# A minibinder against the DNA-binding domain of a methyltransferase

The target is a methylated-DNA-[protein]-cysteine S-methyltransferase DNA binding domain-containing protein.

Target sequence: MTFAEKVYEAVKKIPRGKVTTYKEIGRLINSKGYQAIGQALRCNPYAPIVPCHRVVASDLSLGGFMGKKEGRSIKRKIALLRAEGVEINGGKVVKSSLWQESQNK

Starting binder, 82 residues: MSFKELLELQRRKARKARKIFESNGVKVKSDDFIIAYLNWARAPDVYEPNEEAAKYVERVKKKVEKLSPESREEILRIAKEN

Modelled complex:
Amino acid sequence: MTFAEKVYEAVKKIPRGKVTTYKEIGRLINSKGYQAIGQALRCNPYAPIVPCHRVVASDLSLGGFMGKKEGRSIKRKIALLRAEGVEINGGKVVKSSLWQESQNK
Amino acid sequence: MSFKELLELQRRKARKARKIFESNGVKVKSDDFIIAYLNWARAPDVYEPNEEAAKYVERVKKKVEKLSPESREEILRIAKEN
Repeated sequence: MTFAEKVYEAVKKIPRGKVTTYKEIGRLINSKGYQAIGQALRCNPYAPIVPCHRVVASDLSLGGFMGKKEGRSIKRKIALLRAEGVEINGGKVVKSSLWQESQNK
Repeated sequence: MSFKELLELQRRKARKARKIFESNGVKVKSDDFIIAYLNWARAPDVYEPNEEAAKYVERVKKKVEKLSPESREEILRIAKEN
């Protein structure tokens, strides 16, 4: 599998109604290439089956990695997350929505 | 459906669609472009591509316009396969 396909496989595991971070995706695929992870998510041809909208920054903000923003994409991301029951306050996902895959995997 | 099963299905659809483009003398450089288009064409009211994937969909739309009407219908049938 390519790097992007490893990212998509990891992202597909995020349950509906939950989010995770670029850092957690990196942990799952054994990579610290967070900018490359962000690029793979921007190029995702499998949306929404591979739910890239469920990946957020470590500070729980909804922007792209390191401040790369896409205005209409952010509005759509908010709508998708809210439809899944994710609470968003002040442009950030609430901490209770965070998901991590088990480390004993 | 696992991601590996999804990937296999999507690659199979892309290969079928590529043959149709080629039979019409139309070249599509990347299977990812075809995959993004097929996912859009299957459910245009539901599928919302990311900004970069949207460029893939637009590029392939222009190439679909070069196909015969019969080939456009076959592309749509491929997009709707399970």

Both the structures and the effect of each mutation are inferred from computational prediction, not measured.

The site centres on a target loop running from N44 to H53, with the nonpolar surfaces of P45, Y46 and I49. Binder helix 1 lies against this loop and the target helix carrying E5, Y8, E9 and K12, while binder helix 2 covers target P45 and Y46. The following binder loop and the start of helix 3 reach target L41, R42, C43, A47 and R76. Each step mutates the baseline, meaning the best design so far, and is compared with it.

## Helix 1 and the entrance to helix 3

Step 1 is F3R, in helix 1, and the modelled interface deteriorates sharply. The binder's phenylalanine sits among target M1, E5, Y8, E9, K12, Y46 and V50, linking the target's helix to its loop. With arginine, the binder cannot be placed reliably. A flexible, charged side chain is probably a poor substitute for a flat hydrophobic ring here, and the baseline keeps F3.

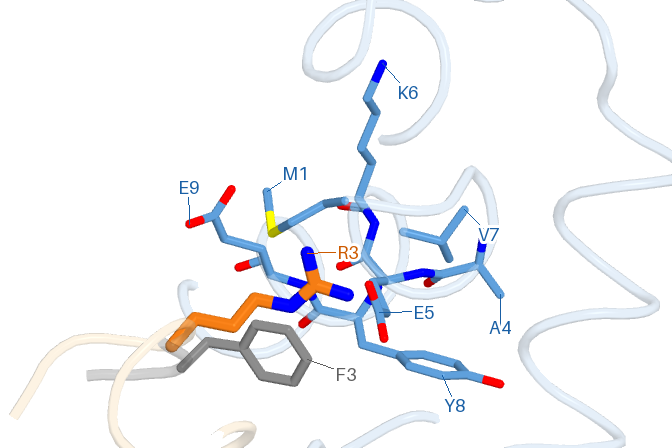
F3R laid onto the baseline pose near target M1, E5, Y8 and E9, with the old side chain gray, the new one orange and target residues blue. The close-ups each come from a single predicted structure, whose polar contacts are dashed; the text counts only contacts that most of the models share.

Step 2, K4M/L7A in the same helix, leaves the modelled interface about the same. Methionine rests on target M1 as the lysine does, while alanine gives up the leucine's contact with target E5 and only grazes target Y46. Binder F3 loses target M1, but binder D32 and Y56 pick up target P45 and C43, respectively. These shifts may balance out, and neither mutation is kept.

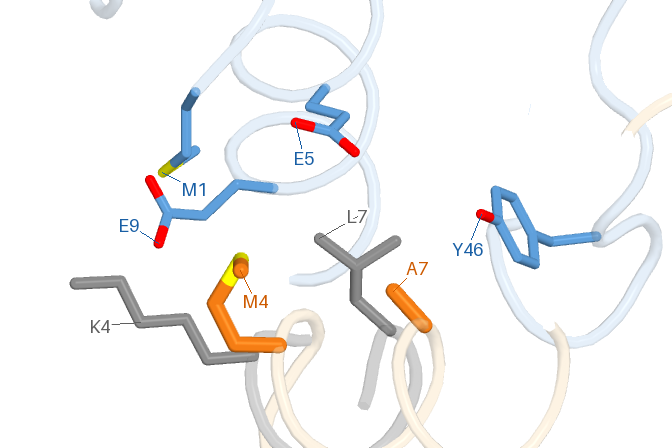
K4M/L7A with target M1, E5, E9 and Y46.

In step 3, E51R reverses a charge in helix 3, with no appreciable change in the modelled interface. The glutamate skims target R42 and E70, and the arginine skims target R42 and K68, so neither seems engaged enough for its charge to matter much. Binder Y56 again meets target C43, but the baseline stands.

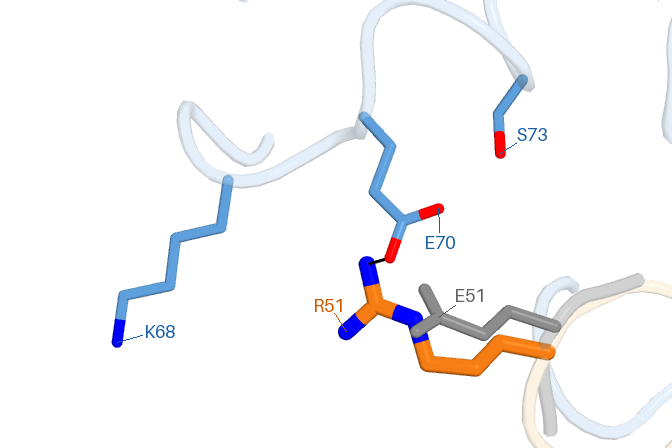
E51R with target K68, E70 and S73.

Step 4 makes N50D in the loop before helix 3, and the modelled interface deteriorates severely. Binder N50 hydrogen-bonds to the backbone of target L41 and lies against target R42, whereas the aspartate variant has no dependable pose. Aspartate has nearly the same shape but lacks the amide donor, and its charge may be unwelcome beside backbone carbonyls. The mutation is dropped.

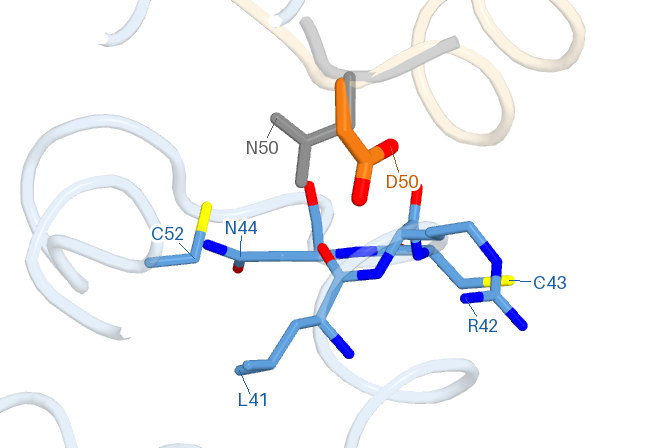
N50D laid onto the baseline pose, with target L41, R42, C43, N44 and C52.

Step 5 pairs helix 1 and loop mutations, R11E/N50I, and the modelled interface holds level. The salt bridge from binder R11 to target E5 becomes a meeting of like charges, and isoleucine leaves target L41 and R42 for target R76. In possible compensation, binder D32 reaches target P45, binder E51 meets target R42, and binder E52 forms a backbone-to-backbone hydrogen bond with that arginine. The pair is not kept, but it suggests that step 4 reflects aspartate's charge more than the missing hydrogen bond.

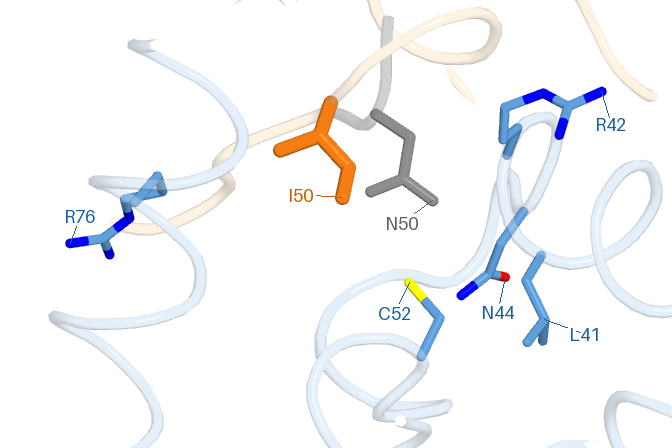
N50I with target L41, R42, N44, C52 and R76.

## Around target P45 and Y46

With I35R in helix 2, step 6, the modelled interface deteriorates. Binder I35 covers the rings of target P45 and Y46, and the arginine variant yields no trustworthy placement. That patch likely prefers a compact hydrocarbon to a charge that needs water around it, so isoleucine stays.

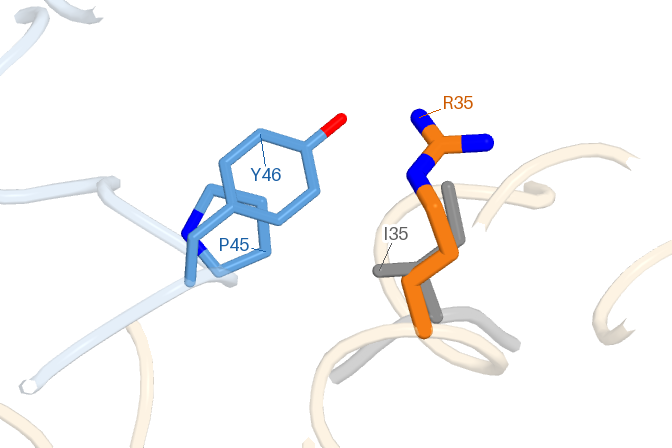
I35R with target P45 and Y46.

Step 7 introduces Q10R in helix 1, and the modelled interface deteriorates markedly. Binder Q10 lies against target Y46, but with arginine the pose is too uncertain to read contacts from. Arginine can stack on tyrosine, yet its extra length or charge apparently does not suit this spot. The baseline is unchanged.

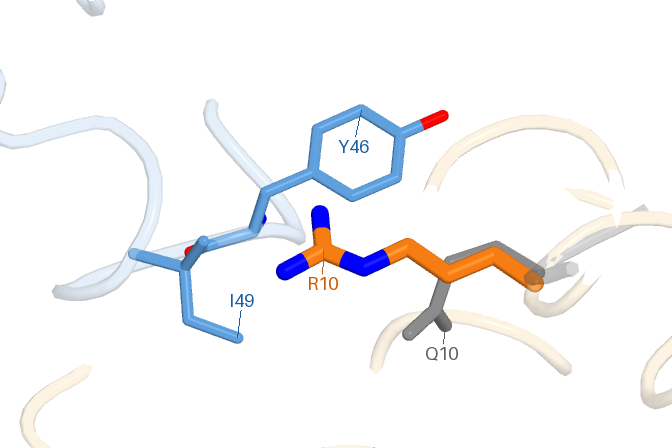
Q10R laid onto the baseline pose beside target Y46 and I49.

Step 8, F3Y, adds a single hydroxyl to helix 1, and the modelled interface deteriorates drastically. The phenylalanine's extensive packing, including target Y8, Y46 and V50, gives way to an unreliable pose. The pocket may offer neither room nor a hydrogen-bond partner at the tip of the ring, so being aromatic is not enough. Binder F3 remains.

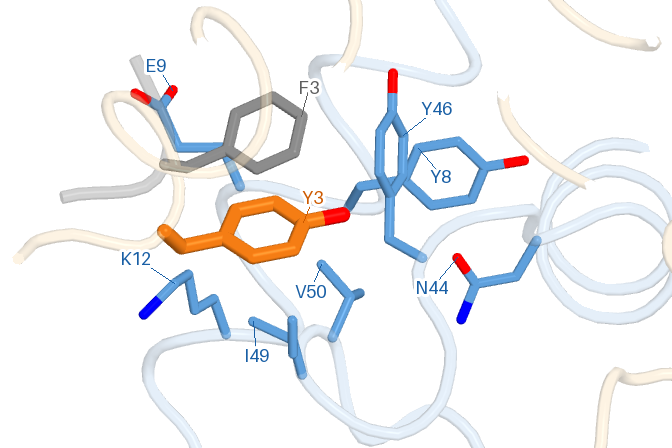
F3Y laid onto the baseline pose among target Y8, E9, K12, Y46, I49 and V50.

In step 9, A36L in helix 2 makes the modelled interface deteriorate steeply. The alanine's methyl group sits directly on target P45, and the leucine variant has no well-defined position on the target. Three more carbons probably keep the helix from approaching as closely, and the mutation is discarded.

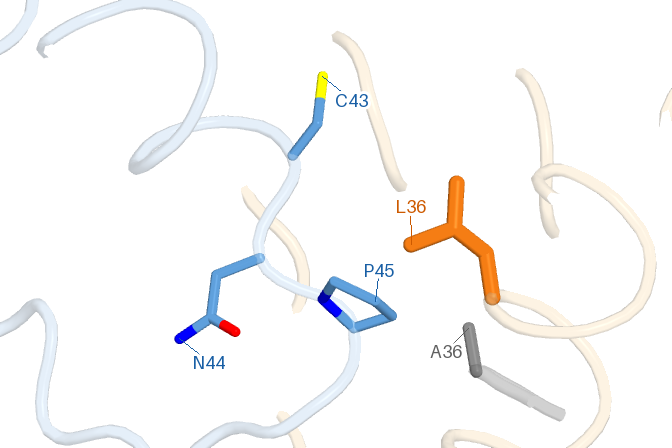
A36L with target C43, N44 and P45.

## The binder loop and helices 1 and 3

Step 10 places V46E in the binder loop, and the modelled interface improves. Valine only brushes target R76, and glutamate only brushes target P48. Binder Y56 gains target C43, but that also happens in steps 2 and 3 without benefit, so the contacts do not explain the result. V46E is carried into the new baseline.

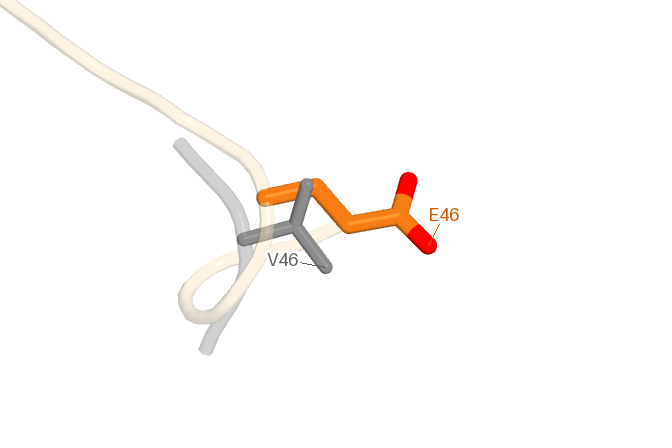
V46E, with no target residue near enough to be drawn.

Step 11 tries F3R on this baseline, and the modelled interface again deteriorates sharply. The ring's contacts with the target helix and loop are replaced by an uncertain placement, as in step 1. The altered binder loop evidently cannot make up for the loss, and phenylalanine is retained.

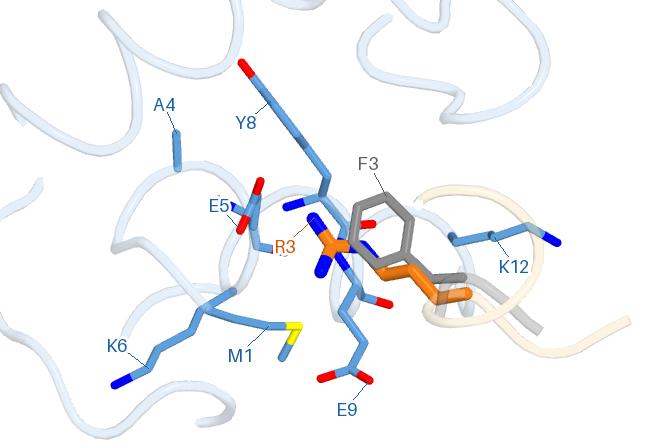
F3R laid onto the baseline pose near target M1, E5, Y8, E9 and K12.

Step 12 shortens two loop side chains with E48S/N50G, and the modelled interface improves greatly. Serine keeps the contact with target L80 but gives up the glutamate's salt bridge to target R76. Glycine loses the hydrogen bond to target L41 and makes only glancing contact with target L41, R42, C52 and E70. In helix 1, binder L6 gains contact with target K12, and binder L7 takes over from F3 on target Y46.

Two attractive polar interactions thus prove dispensable in the model. A slimmer, more flexible loop may let the whole binder settle better, though neither mutation can be credited alone. Both join the baseline.

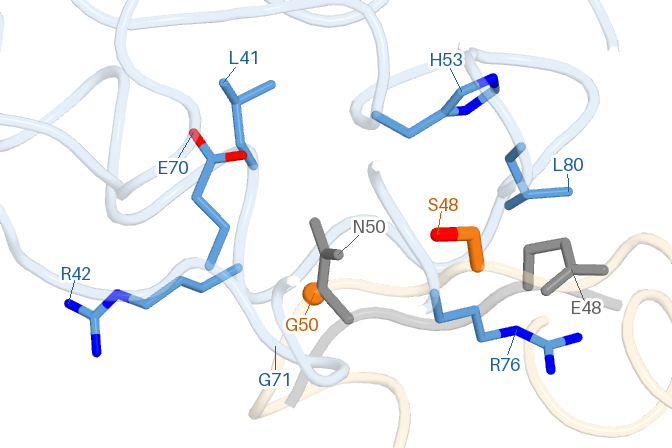
E48S/N50G with target L41, R42, H53, E70, R76 and L80.

Step 13 is Y56I in helix 3, and the modelled interface deteriorates heavily. The tyrosine reaches target C43, while isoleucine finds no lasting partner. Binder D32 also leaves target P45, although binder F3 regains target Y46. The shorter, beta-branched side chain probably cannot span the gap, so tyrosine stays.

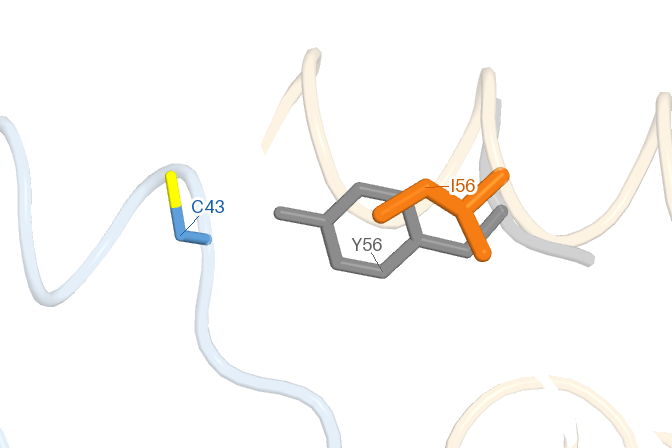
Y56I with target C43.

With P49G in the loop, step 14, the modelled interface improves. Proline lightly touches target A47 and E70, and glycine just grazes target A47. The larger change is next door, where binder S48 leaves target L80, settles against target P48 and H53, and hydrogen-bonds to the histidine. Removing the proline ring plausibly frees the backbone to make this move. P49G is kept, giving the baseline two consecutive glycines in this loop.

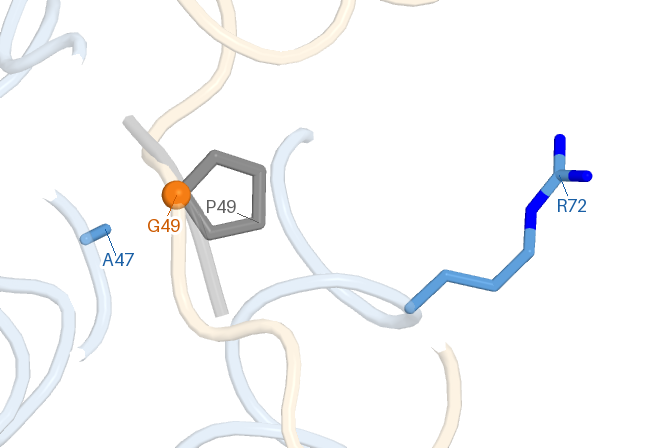
P49G with target A47 and R72.

## The central patch and the edge at target R76

Step 15 puts Q10L into helix 1, and the modelled interface deteriorates. Leucine keeps the glutamine's contact with target Y46 and adds target I49. Binder F3 also regains target Y46, but binder Y56 loses target C43. The branched side chain may gain local packing at the cost of shifting the binder elsewhere, and it is not adopted.

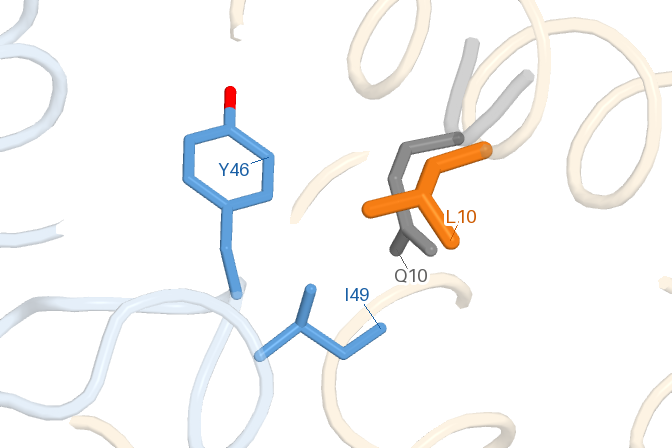
Q10L with target Y46 and I49.

Step 16, Q10M/P69A, leaves the modelled interface essentially unchanged. Methionine lies on target Y46 as glutamine does, and binder position 69, in helix 4, has no persistent target contact with either residue. Unless the two mutations offset each other, position 10 seems to accept a neutral side chain of roughly glutamine's shape and reach, which would fit the arginine and leucine results too. The baseline stays as it is.

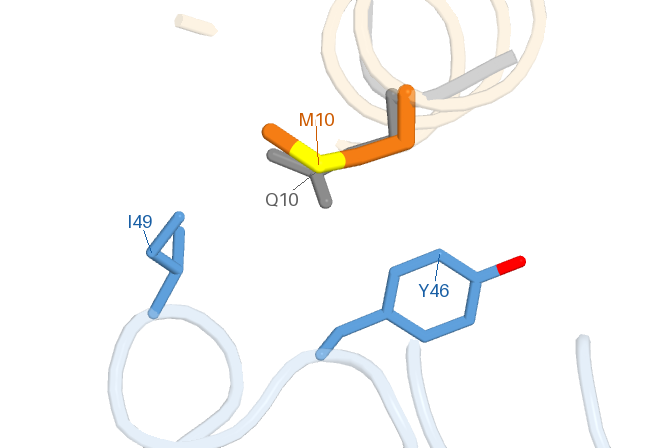
Q10M with target Y46 and I49.

In step 17, the loop mutation D45Q makes little difference to the modelled interface. The aspartate is only marginally in touch with target R76, while the glutamine variant makes a backbone hydrogen bond to it. A bond at this edge may gain little over one to water, and the mutation is not carried forward.

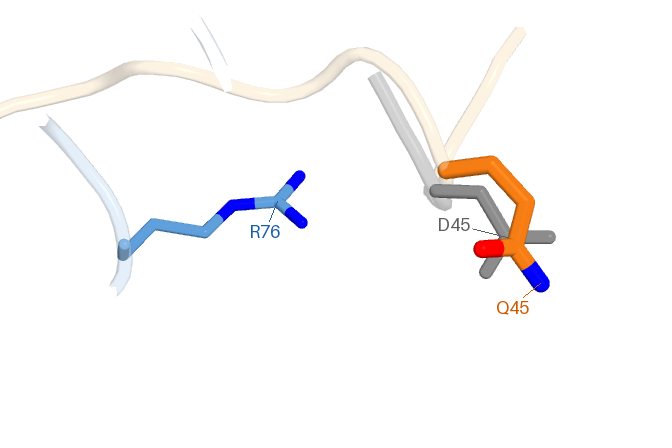
D45Q with target R76.

Step 18 repeats A36L in helix 2, and the modelled interface deteriorates severely once more. This time the pose can be read, and leucine touches target P45 as alanine does. However, binder D32 loses target P45, binder E52 loses its backbone hydrogen bond with target R42, and binder Y56 loses target C43. This supports the idea that bulk here acts as a wedge, and alanine is retained.

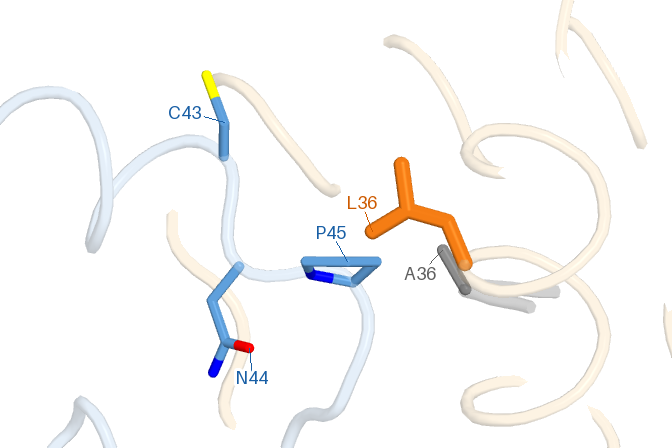
A36L beside target C43, N44 and P45.

Step 19 makes N39I, also in helix 2, and the modelled interface deteriorates. The asparagine's hydrogen bond to the backbone of target P45 is exchanged for nonpolar contact with target Y46 and I49, and binder F3 and L6 also gain target Y46. Meanwhile, binder S48 slips from target H53 back to target L80, and binder E52 loses its backbone bond with target R42. The amide's directional bond probably sets the binder's position in a way that extra packing cannot, so asparagine stays.

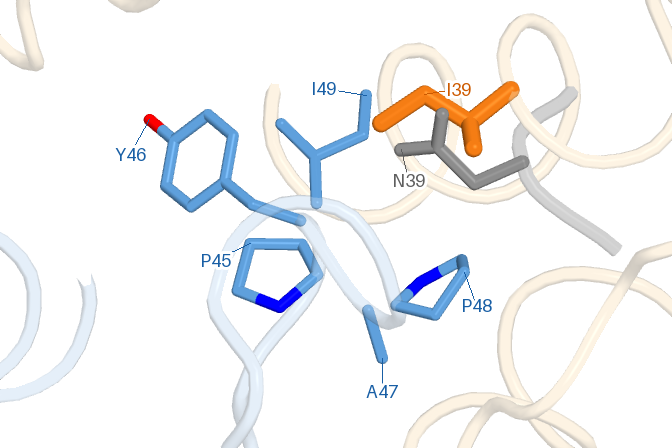
N39I with target P45, Y46, A47, P48 and I49.

## The whole interface

The best design of the series carries V46E/E48S/P49G/N50G, and its modelled interface is confidently predicted and greatly improved over the start.

Final sequence: MSFKELLELQRRKARKARKIFESNGVKVKSDDFIIAYLNWARAPDEYSGGEEAAKYVERVKKKVEKLSPESREEILRIAKEN

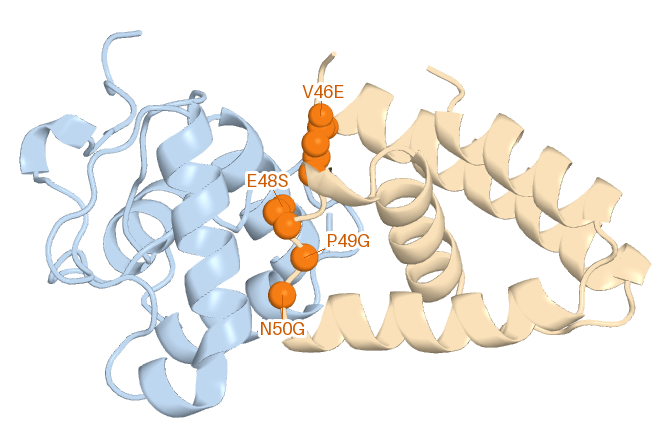
The final complex, with the target pale blue, the binder pale orange and the side chains that differ from the start as orange spheres.

The predictions favor a closely fitted, largely nonpolar centre. On the binder, that means phenylalanine at position 3 against the target helix bearing Y8 and K12, isoleucine at 35 over target P45 and Y46, and a small alanine at 36 on target P45. Around these, they favor glutamine or perhaps methionine at 10, asparagine at 39 to bond with the backbone of target P45, and tyrosine at 56 to reach target C43.

In the binder loop, they favor glutamate at 46, for reasons the contacts leave open, and small, flexible residues at 48 to 50. In that arrangement binder S48 hydrogen-bonds to target H53, and the backbones of binder E52 and A53 bond with the backbone of target R42.

The predictions disfavor arginine at binder positions 3, 10 and 35, tyrosine at 3, leucine at 10 and 36, isoleucine at 39 and 56, and aspartate at 50. An added local contact is no guarantee of a better modelled interface, especially when helix 3 loses its hold on target R42 or C43 in exchange.